User: What is the target, and where does the binder sit?

Expert: It is an Arm DNA-binding domain-containing protein from Bacteroidales, possibly just one domain of it. The site spans strands and loops rich in arginine and lysine, with some aromatic side chains.

User: Here are the target and a 65-residue starting minibinder.

Target: MKELSNTKVTVRLRKVEDRKEWYLYIESYPVFVTGKKQPQRIREYLNRIVTTVEWDKTRTARTEADGSKTYKPKRNDNGLIICRSEINQESILYADGVRKLHQREYDNADLYSDTETAQAEQKECSL

Binder: SLYDYDPNDPDVNLVYRMAEGMNEREFMRALRRLRREGRMPEELEDWSERELRELYRVMRRYIAQ

A model of the two together, with the target as the first chain:
């Protein structure tokens, strides 16, 4: 029997080396894979770059291995990363669309594994 | 155990190991400390306390099977 994973799908940023630009990617965690004992982290890069990201100085920055600080991006009430330049809006909305699709797929996989037997039995009986 | 550790994803394995060795209260206290120190695992940086408690429960169910 499959366990509910409650996987969370999040839009995240990866800095482009030597530029004030960031790649958009989707991160899914926790992901439980057959044959692996520990949960996995899955990343999908969207081939989209954003600029002018607003950083949230009110939350504790991540301390990197070299001691430097990486602040979290600001997000609006819908969870969308905030960029000052409107040129980024299409990419942000695209990333959120992909996030929602993946989130629904994970949510349905949990429900499908639990309801699959019941729906199969019901389908056979009703039709 | 460190043998189950994926060297490409060390922060993911840390949270799993914490869930193995802690009750929910200890788990949340440890994560609050990591967050306060700026050492929260990258994938959890934006998670609410409600989401983190649910993560603990998911991990425990998976560990128990």
């Amino acid at each position: 029997m499959k366990e509910l994973s409650n996987t969370k799908v999040t839009v995240r940023l990866r800095k482009v080396e030597d530029r004030k630009e960031w790649y958009l990617y989707i991160e899914s965690y926790p992901v439980f894979v057959t044959g692996k004992k520990q949960p996995q982290r899955i990343r999908e890069y969207l081939n989209r770059i954003v600029t002018t990201v607003e950083w949230d100085k009110t939350r504790t920055a991540r301390t990197e291995a070299d001691g430097s600080k990486t602040y979290k991006p600001k997000r609006n009430d819908n969870g969308l990363i905030i960029c000052r330049s409107e040129i980024n809006q299409e990419s942000i909305l695209y990333a959120d669309g992909v996030r929602k699709l993946h989130q629904r797929e994970y949510d349905n996989a949990d429900l499908y594994s639990d309801t699959e037997t019941a729906q199969a039995e019901q389908k056979e009986c009703s039709l | 155990s460190l043998y189950d550790y994926d060297p490409n994803d060390p922060d993911v394995n840390l949270v799993y190991r914490m869930a193995e060795g802690m009750n929910e209260r200890e788990f949340m206290r440890a994560l609050r400390r990591l967050r306060r120190e700026g050492r929260m695992p990258e994938e959890l940086e934006d998670w609410s306390e409600r989401e983190l408690r649910e993560l603990y429960r998911v991990m425990r169910r998976y560990i128990a099977q």

How do they meet?

Expert: An acidic binder loop, residues 42 to 46, faces target arginines, while the binder's third helix lies against target Lys8, Tyr29, Pro30 and Phe32. All structures and binding effects here are model predictions, so experiments might show something different. Each mutant is compared with the parent, the best binder so far.

User: What does Asp4→Ser/Tyr16→Met do to the binder?

Expert: Asp4 has no steady contact, and Tyr16 rests on target Gln38 and Pro39. The mutant is predicted to impair binding. Ser4 only grazes the target, Met16 keeps just Pro39, and binder Asp46 loses its salt bridge to target Arg12. Neither mutation can be blamed alone.

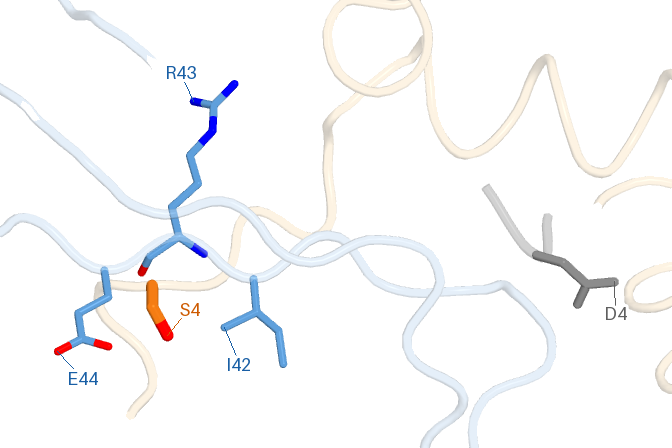
Asp4→Ser near target Ile42, Arg43 and Glu44, with the old binder laid onto the new pose, the old side chain gray, the new one orange and target residues blue. Here and below, any dashes link polar atoms that lie close in one sampled model; the text follows the consensus of the predictions, so the two can differ.

User: And Tyr5→Phe/Glu51→Ile?

Expert: Tyr5 makes no lasting contact, while Glu51 packs against target Lys8 and forms a salt bridge with it. This pair ranks far lower, with no reliable pose. Isoleucine cannot pair with lysine's charge, a plausible but unisolated cause.

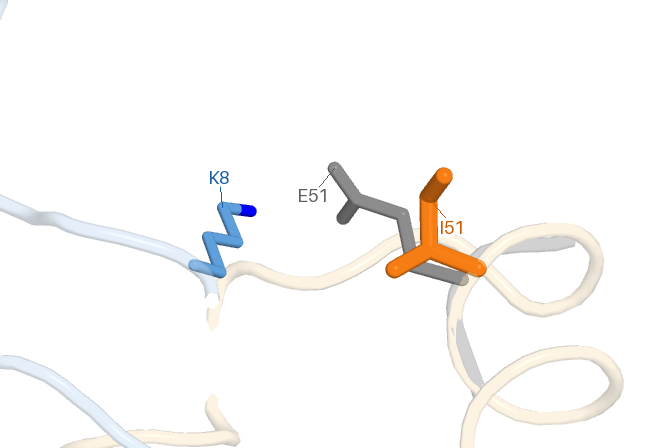
Glu51→Ile beside target Lys8, overlaid on the parent's pose.

User: What about Gly38→Tyr/Met59→Tyr?

Expert: Gly38 makes a backbone-to-backbone hydrogen bond with target Thr63, and Met59 lies on target Tyr29 and Pro39. The mutant is predicted to destabilize the complex severely, and its placement is uncertain. Either new ring might crowd the interface.

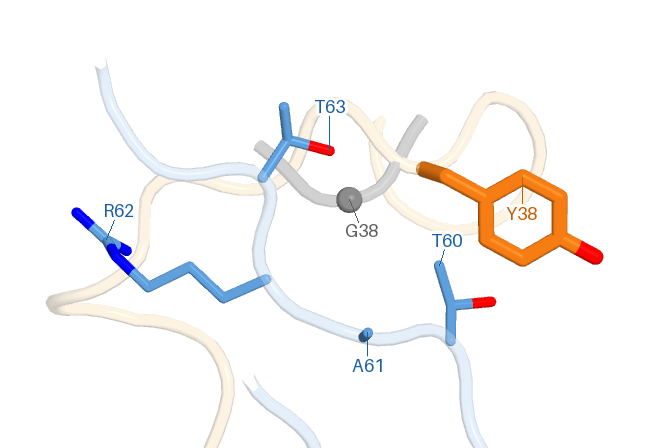
Gly38→Tyr near target Thr60 to Thr63, overlaid on the parent's pose.

User: How does Glu54→Pro fare?

Expert: Glu54, in the third helix, hydrogen-bonds to target Asn6. The mutant is expected to be a weaker binder. Pro54 hardly reaches Asn6, and binder Val58 loses target Ser5. Proline probably both forfeits the bond and strains the helix.

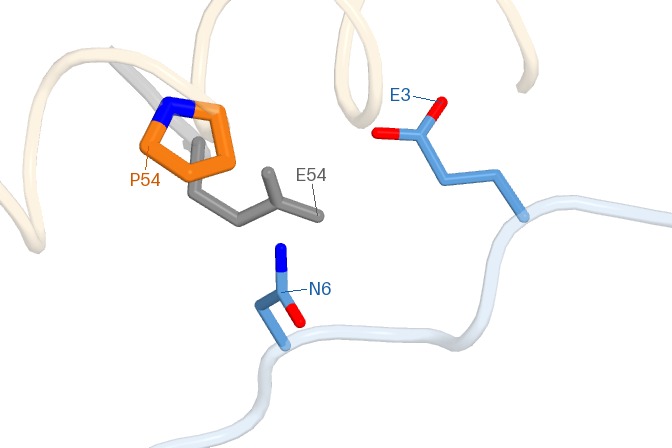
Glu54→Pro with target Glu3 and Asn6.

User: What happens with Trp47→Phe/Tyr62→Phe?

Expert: Trp47, in the loop, packs against target Lys8 and Tyr29, and Tyr62, in the third helix, against target Phe32. Together the mutations are predicted to improve binding, making this the parent. Both phenylalanines keep those partners, Phe62 adds target Lys37, and binder Glu42 gains a salt bridge to target Arg41. Smaller, purely nonpolar rings may fit better, though the credit cannot be divided.

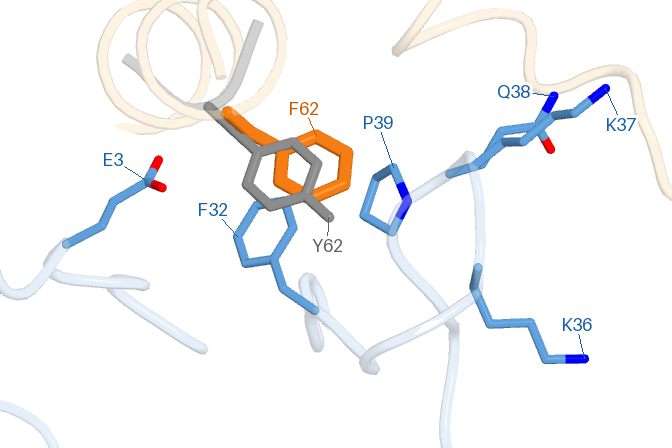
Tyr62→Phe with target Phe32 and Lys36 to Pro39.

User: And Asn13→Phe?

Expert: Asn13, in a loop, touches target Gln38 and hydrogen-bonds to the backbone of target Pro39. The mutation is predicted to be harmful. Phe13 still touches Gln38, but its ring cannot make that bond, which likely explains the drop.

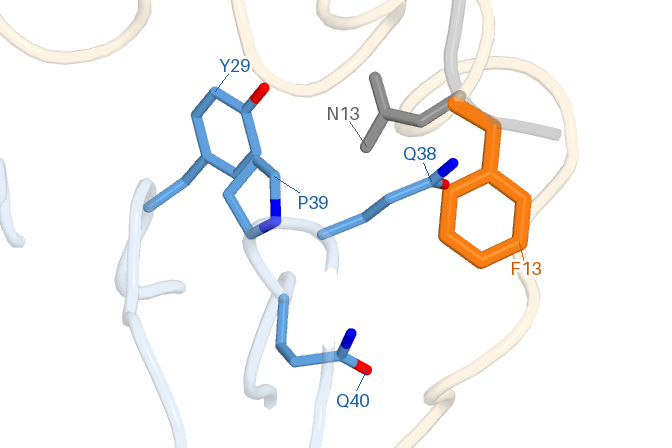
Asn13→Phe with target Tyr29, Gln38, Pro39 and Gln40.

User: What of Val58→Ala?

Expert: Val58 sits against target Ser5, Asn6 and Phe32. The mutation is predicted to be harmless, ranking about level, and the parent stays. Ala58 keeps only Phe32, suggesting the other contacts contribute little.

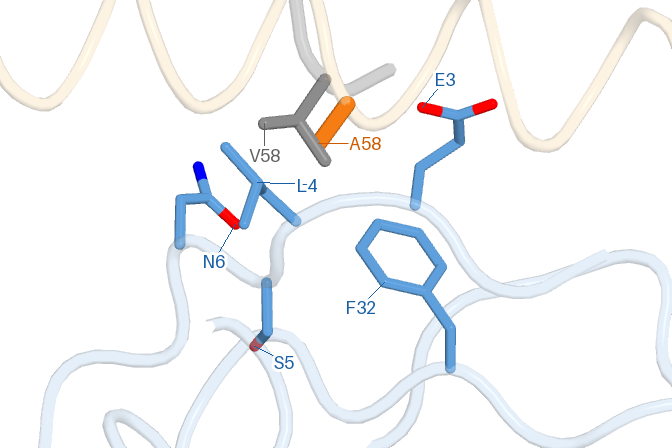
Val58→Ala with target Glu3 to Asn6 and Phe32.

User: What does Glu51→Gln do?

Expert: Glu51 still holds its salt bridge with target Lys8. Binding is predicted to be greatly impaired, and no dependable pose emerges. Glutamine is similar in size but neutral, so the charge appears to matter, which also fits the isoleucine result.

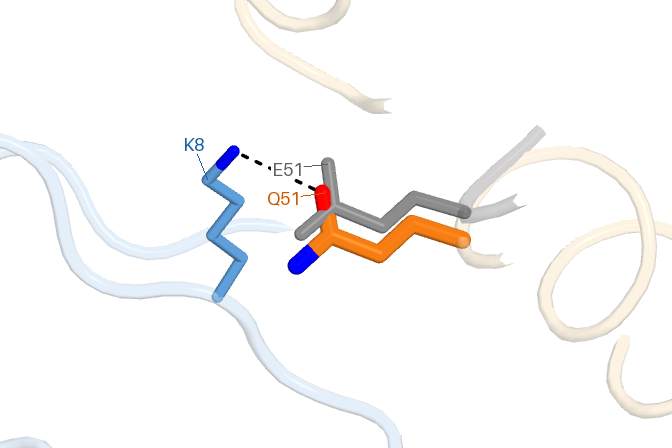
Glu51→Gln beside target Lys8.

User: How about Leu55→Arg/Arg61→Tyr?

Expert: Leu55 nestles against target Tyr29 and Pro30, while Arg61 touches target Glu3 and hydrogen-bonds to the Leu4 backbone. The mutant ranks far lower and cannot be placed reliably. A charge on that nonpolar patch could be costly, but so could losing Arg61's bond.

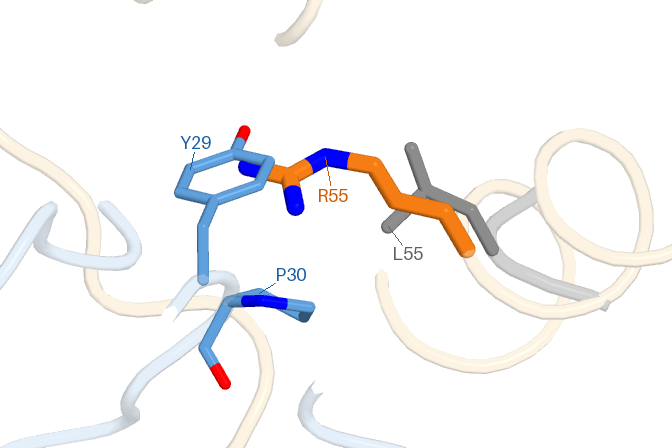
Leu55→Arg near target Tyr29 and Pro30, overlaid on the parent's pose.

User: And Gly38→Gln?

Expert: Gly38 is the loop residue bonded backbone-to-backbone with target Thr63. This mutation is predicted to be very harmful, leaving the binding position unresolved. Taken with the tyrosine mutant, it suggests the loop needs glycine's small size or backbone freedom.

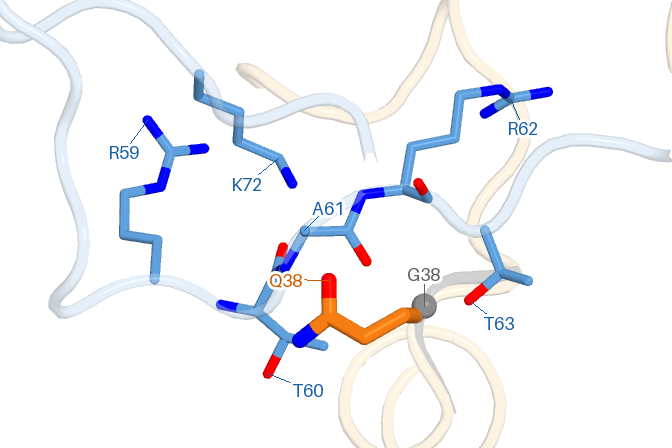
Gly38→Gln near target Arg59 to Thr63 and Lys72, overlaid on the parent's pose.

User: What about Glu45→Asp/Glu54→Gln?

Expert: Glu45 forms salt bridges with target Arg12 and Arg62, touches Lys72 and bonds through its backbone to Arg59. Glu54 now only brushes target Asn6. The pair is predicted to stabilize the complex and is carried forward. Asp45 keeps all but the Arg12 bridge, while Gln54 hydrogen-bonds to Asn6 and packs against target Leu4. Those contacts may help, although the shorter acid could contribute too.

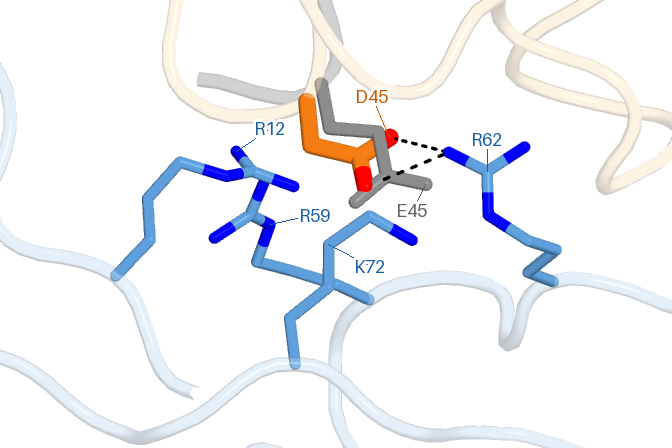
Glu45→Asp with target Arg12, Arg59, Arg62 and Lys72.

User: Does Glu37→Val matter?

Expert: Glu37, in the second helix, skims target Thr60 and Thr63. Predicted binding is essentially unchanged, so the parent stands. Val37 is just as peripheral, which probably explains the tolerance.

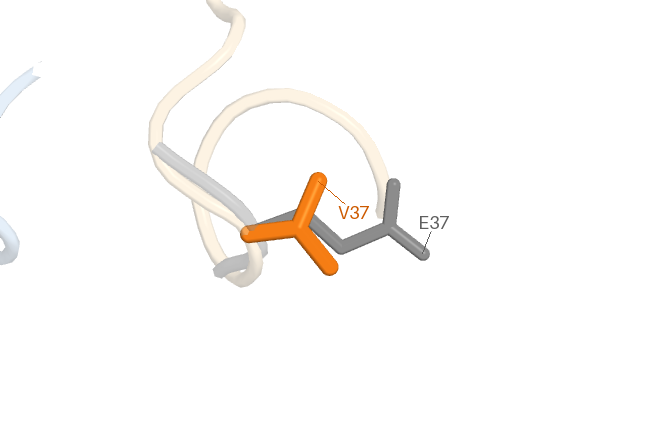
Glu37→Val, with no target residue near enough to draw.

User: What happens with Asp45→Glu/Phe47→Trp?

Expert: Asp45 pairs with target Arg62, and Phe47 lies against target Lys8 and Tyr29. Restoring both starting residues is expected to give a weaker binder. Their partners stay the same, but binder Asp46 loses a backbone hydrogen bond to target Lys8, and binder Glu43 nears the like-charged target Glu27. Extra bulk at one or both positions may shift the loop.

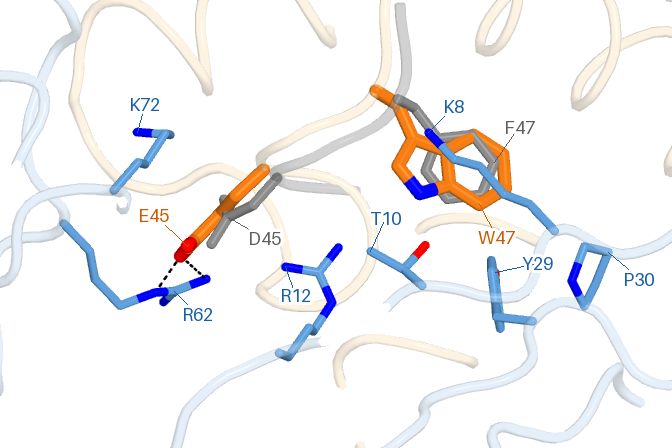
Asp45→Glu/Phe47→Trp with target Lys8, Arg12, Tyr29 and Arg62 among their neighbors.

User: And Glu37→Lys/Phe47→Leu?

Expert: Glu37 has only marginal contact, whereas Phe47 packs against target Lys8 and Tyr29. The mutant ranks far lower. Both new residues keep the same neighbors, but losses elsewhere include binder Asp46's salt bridge to target Arg75. The missing ring or the added positive charge near a basic surface could be responsible.

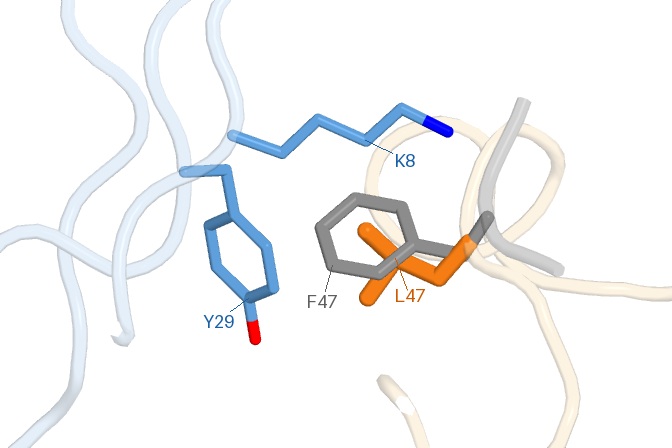
Phe47→Leu with target Lys8 and Tyr29.

User: How does Tyr16→Leu fare?

Expert: Tyr16, in the first helix, leans on target Gln38 and Pro39. The mutation is predicted to be helpful, and the mutant becomes the parent. Leu16 touches only Pro39, but binder Asn13 trades its hydrogen bond with target Gln38 for one with Tyr29, and binder Arg36's backbone bonds to target Thr60. Leucine may let its neighbors settle closer. The earlier methionine came with another mutation, so it is no clean comparison.

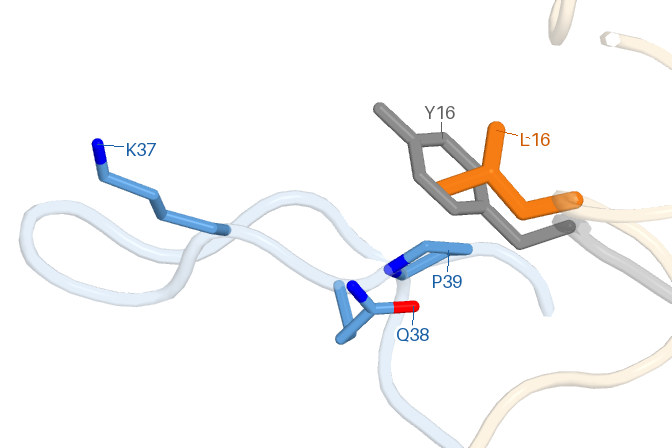
Tyr16→Leu with target Lys37, Gln38 and Pro39.

User: What about Glu42→Tyr/Gln54→Tyr?

Expert: Glu42 forms a salt bridge with target Arg41 and a backbone bond to Arg12, while Gln54 engages target Leu4 and Asn6. The mutations are predicted to destabilize the complex greatly, and no trustworthy pose results. Lost charge or added bulk could explain it.

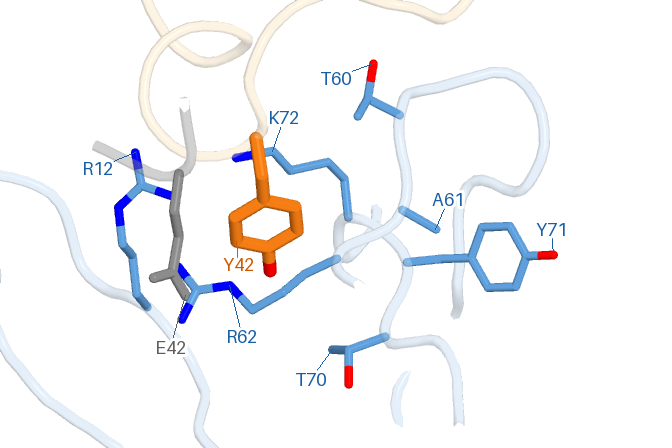
Glu42→Tyr with target Arg12, Arg62 and Lys72 among its neighbors.

User: And Tyr5→Phe/Glu42→Arg?

Expert: Tyr5 still lacks a steady partner, and Glu42 pairs with target Arg41. This mutant ranks lower. Phe5 stays uninvolved. Arg42 keeps the backbone bond and finds target Glu64, but gives up Arg41 and sits near the positive target Arg12 and Arg62. Repulsion is a likely cause, though it is not isolated.

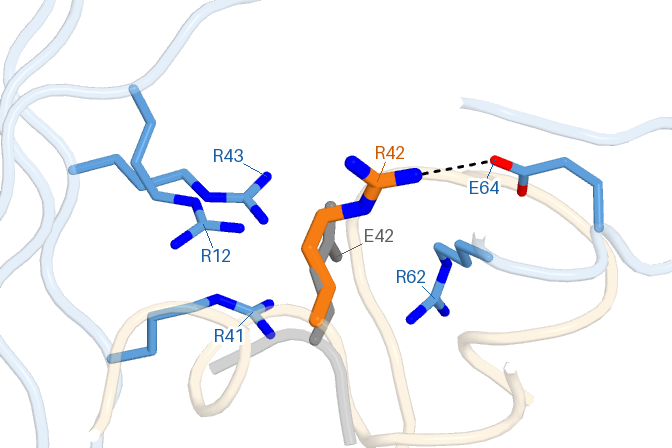
Glu42→Arg with target Arg12, Arg41, Arg43, Arg62 and Glu64.

User: Which design is best overall?

Expert: It is the one carrying Tyr16→Leu/Glu45→Asp/Trp47→Phe/Glu54→Gln/Tyr62→Phe. It ranks far higher than the start, and its predicted interface is confident.

Final binder: SLYDYDPNDPDVNLVLRMAEGMNEREFMRALRRLRREGRMPEELDDFSERELRQLYRVMRRFIAQ

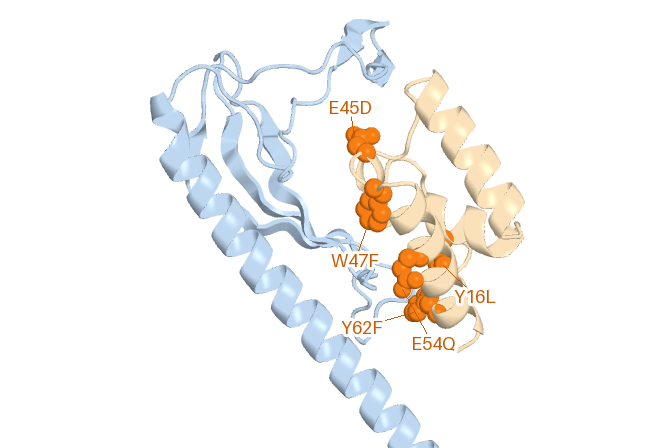
The whole final complex, with the target pale blue, the binder pale orange and side chains that differ from the start as orange spheres.

User: So what does this target want from a binder?

Expert: The predictions favor acids facing its basic residues: binder Glu51 against target Lys8, and binder Glu42, Glu43, Asp45 and Asp46 against target Arg12, Arg41, Arg59, Arg62 and Arg75. Nonpolar binder residues Leu16, Phe47, Leu55, Met59 and Phe62 cover the patch around target Tyr29, Pro30, Phe32 and Pro39. The best design also has amides at binder positions 13 and 54 for hydrogen bonding, and keeps Gly38. Binder positions 37 and 58 tolerate valine and alanine, respectively.

The predictions argue against neutralizing binder Glu51, enlarging Gly38, or placing a ring at 13 or proline at 54. Less certainly, since those mutations came in pairs, they disfavor positive charge at binder positions 37, 42 and 55.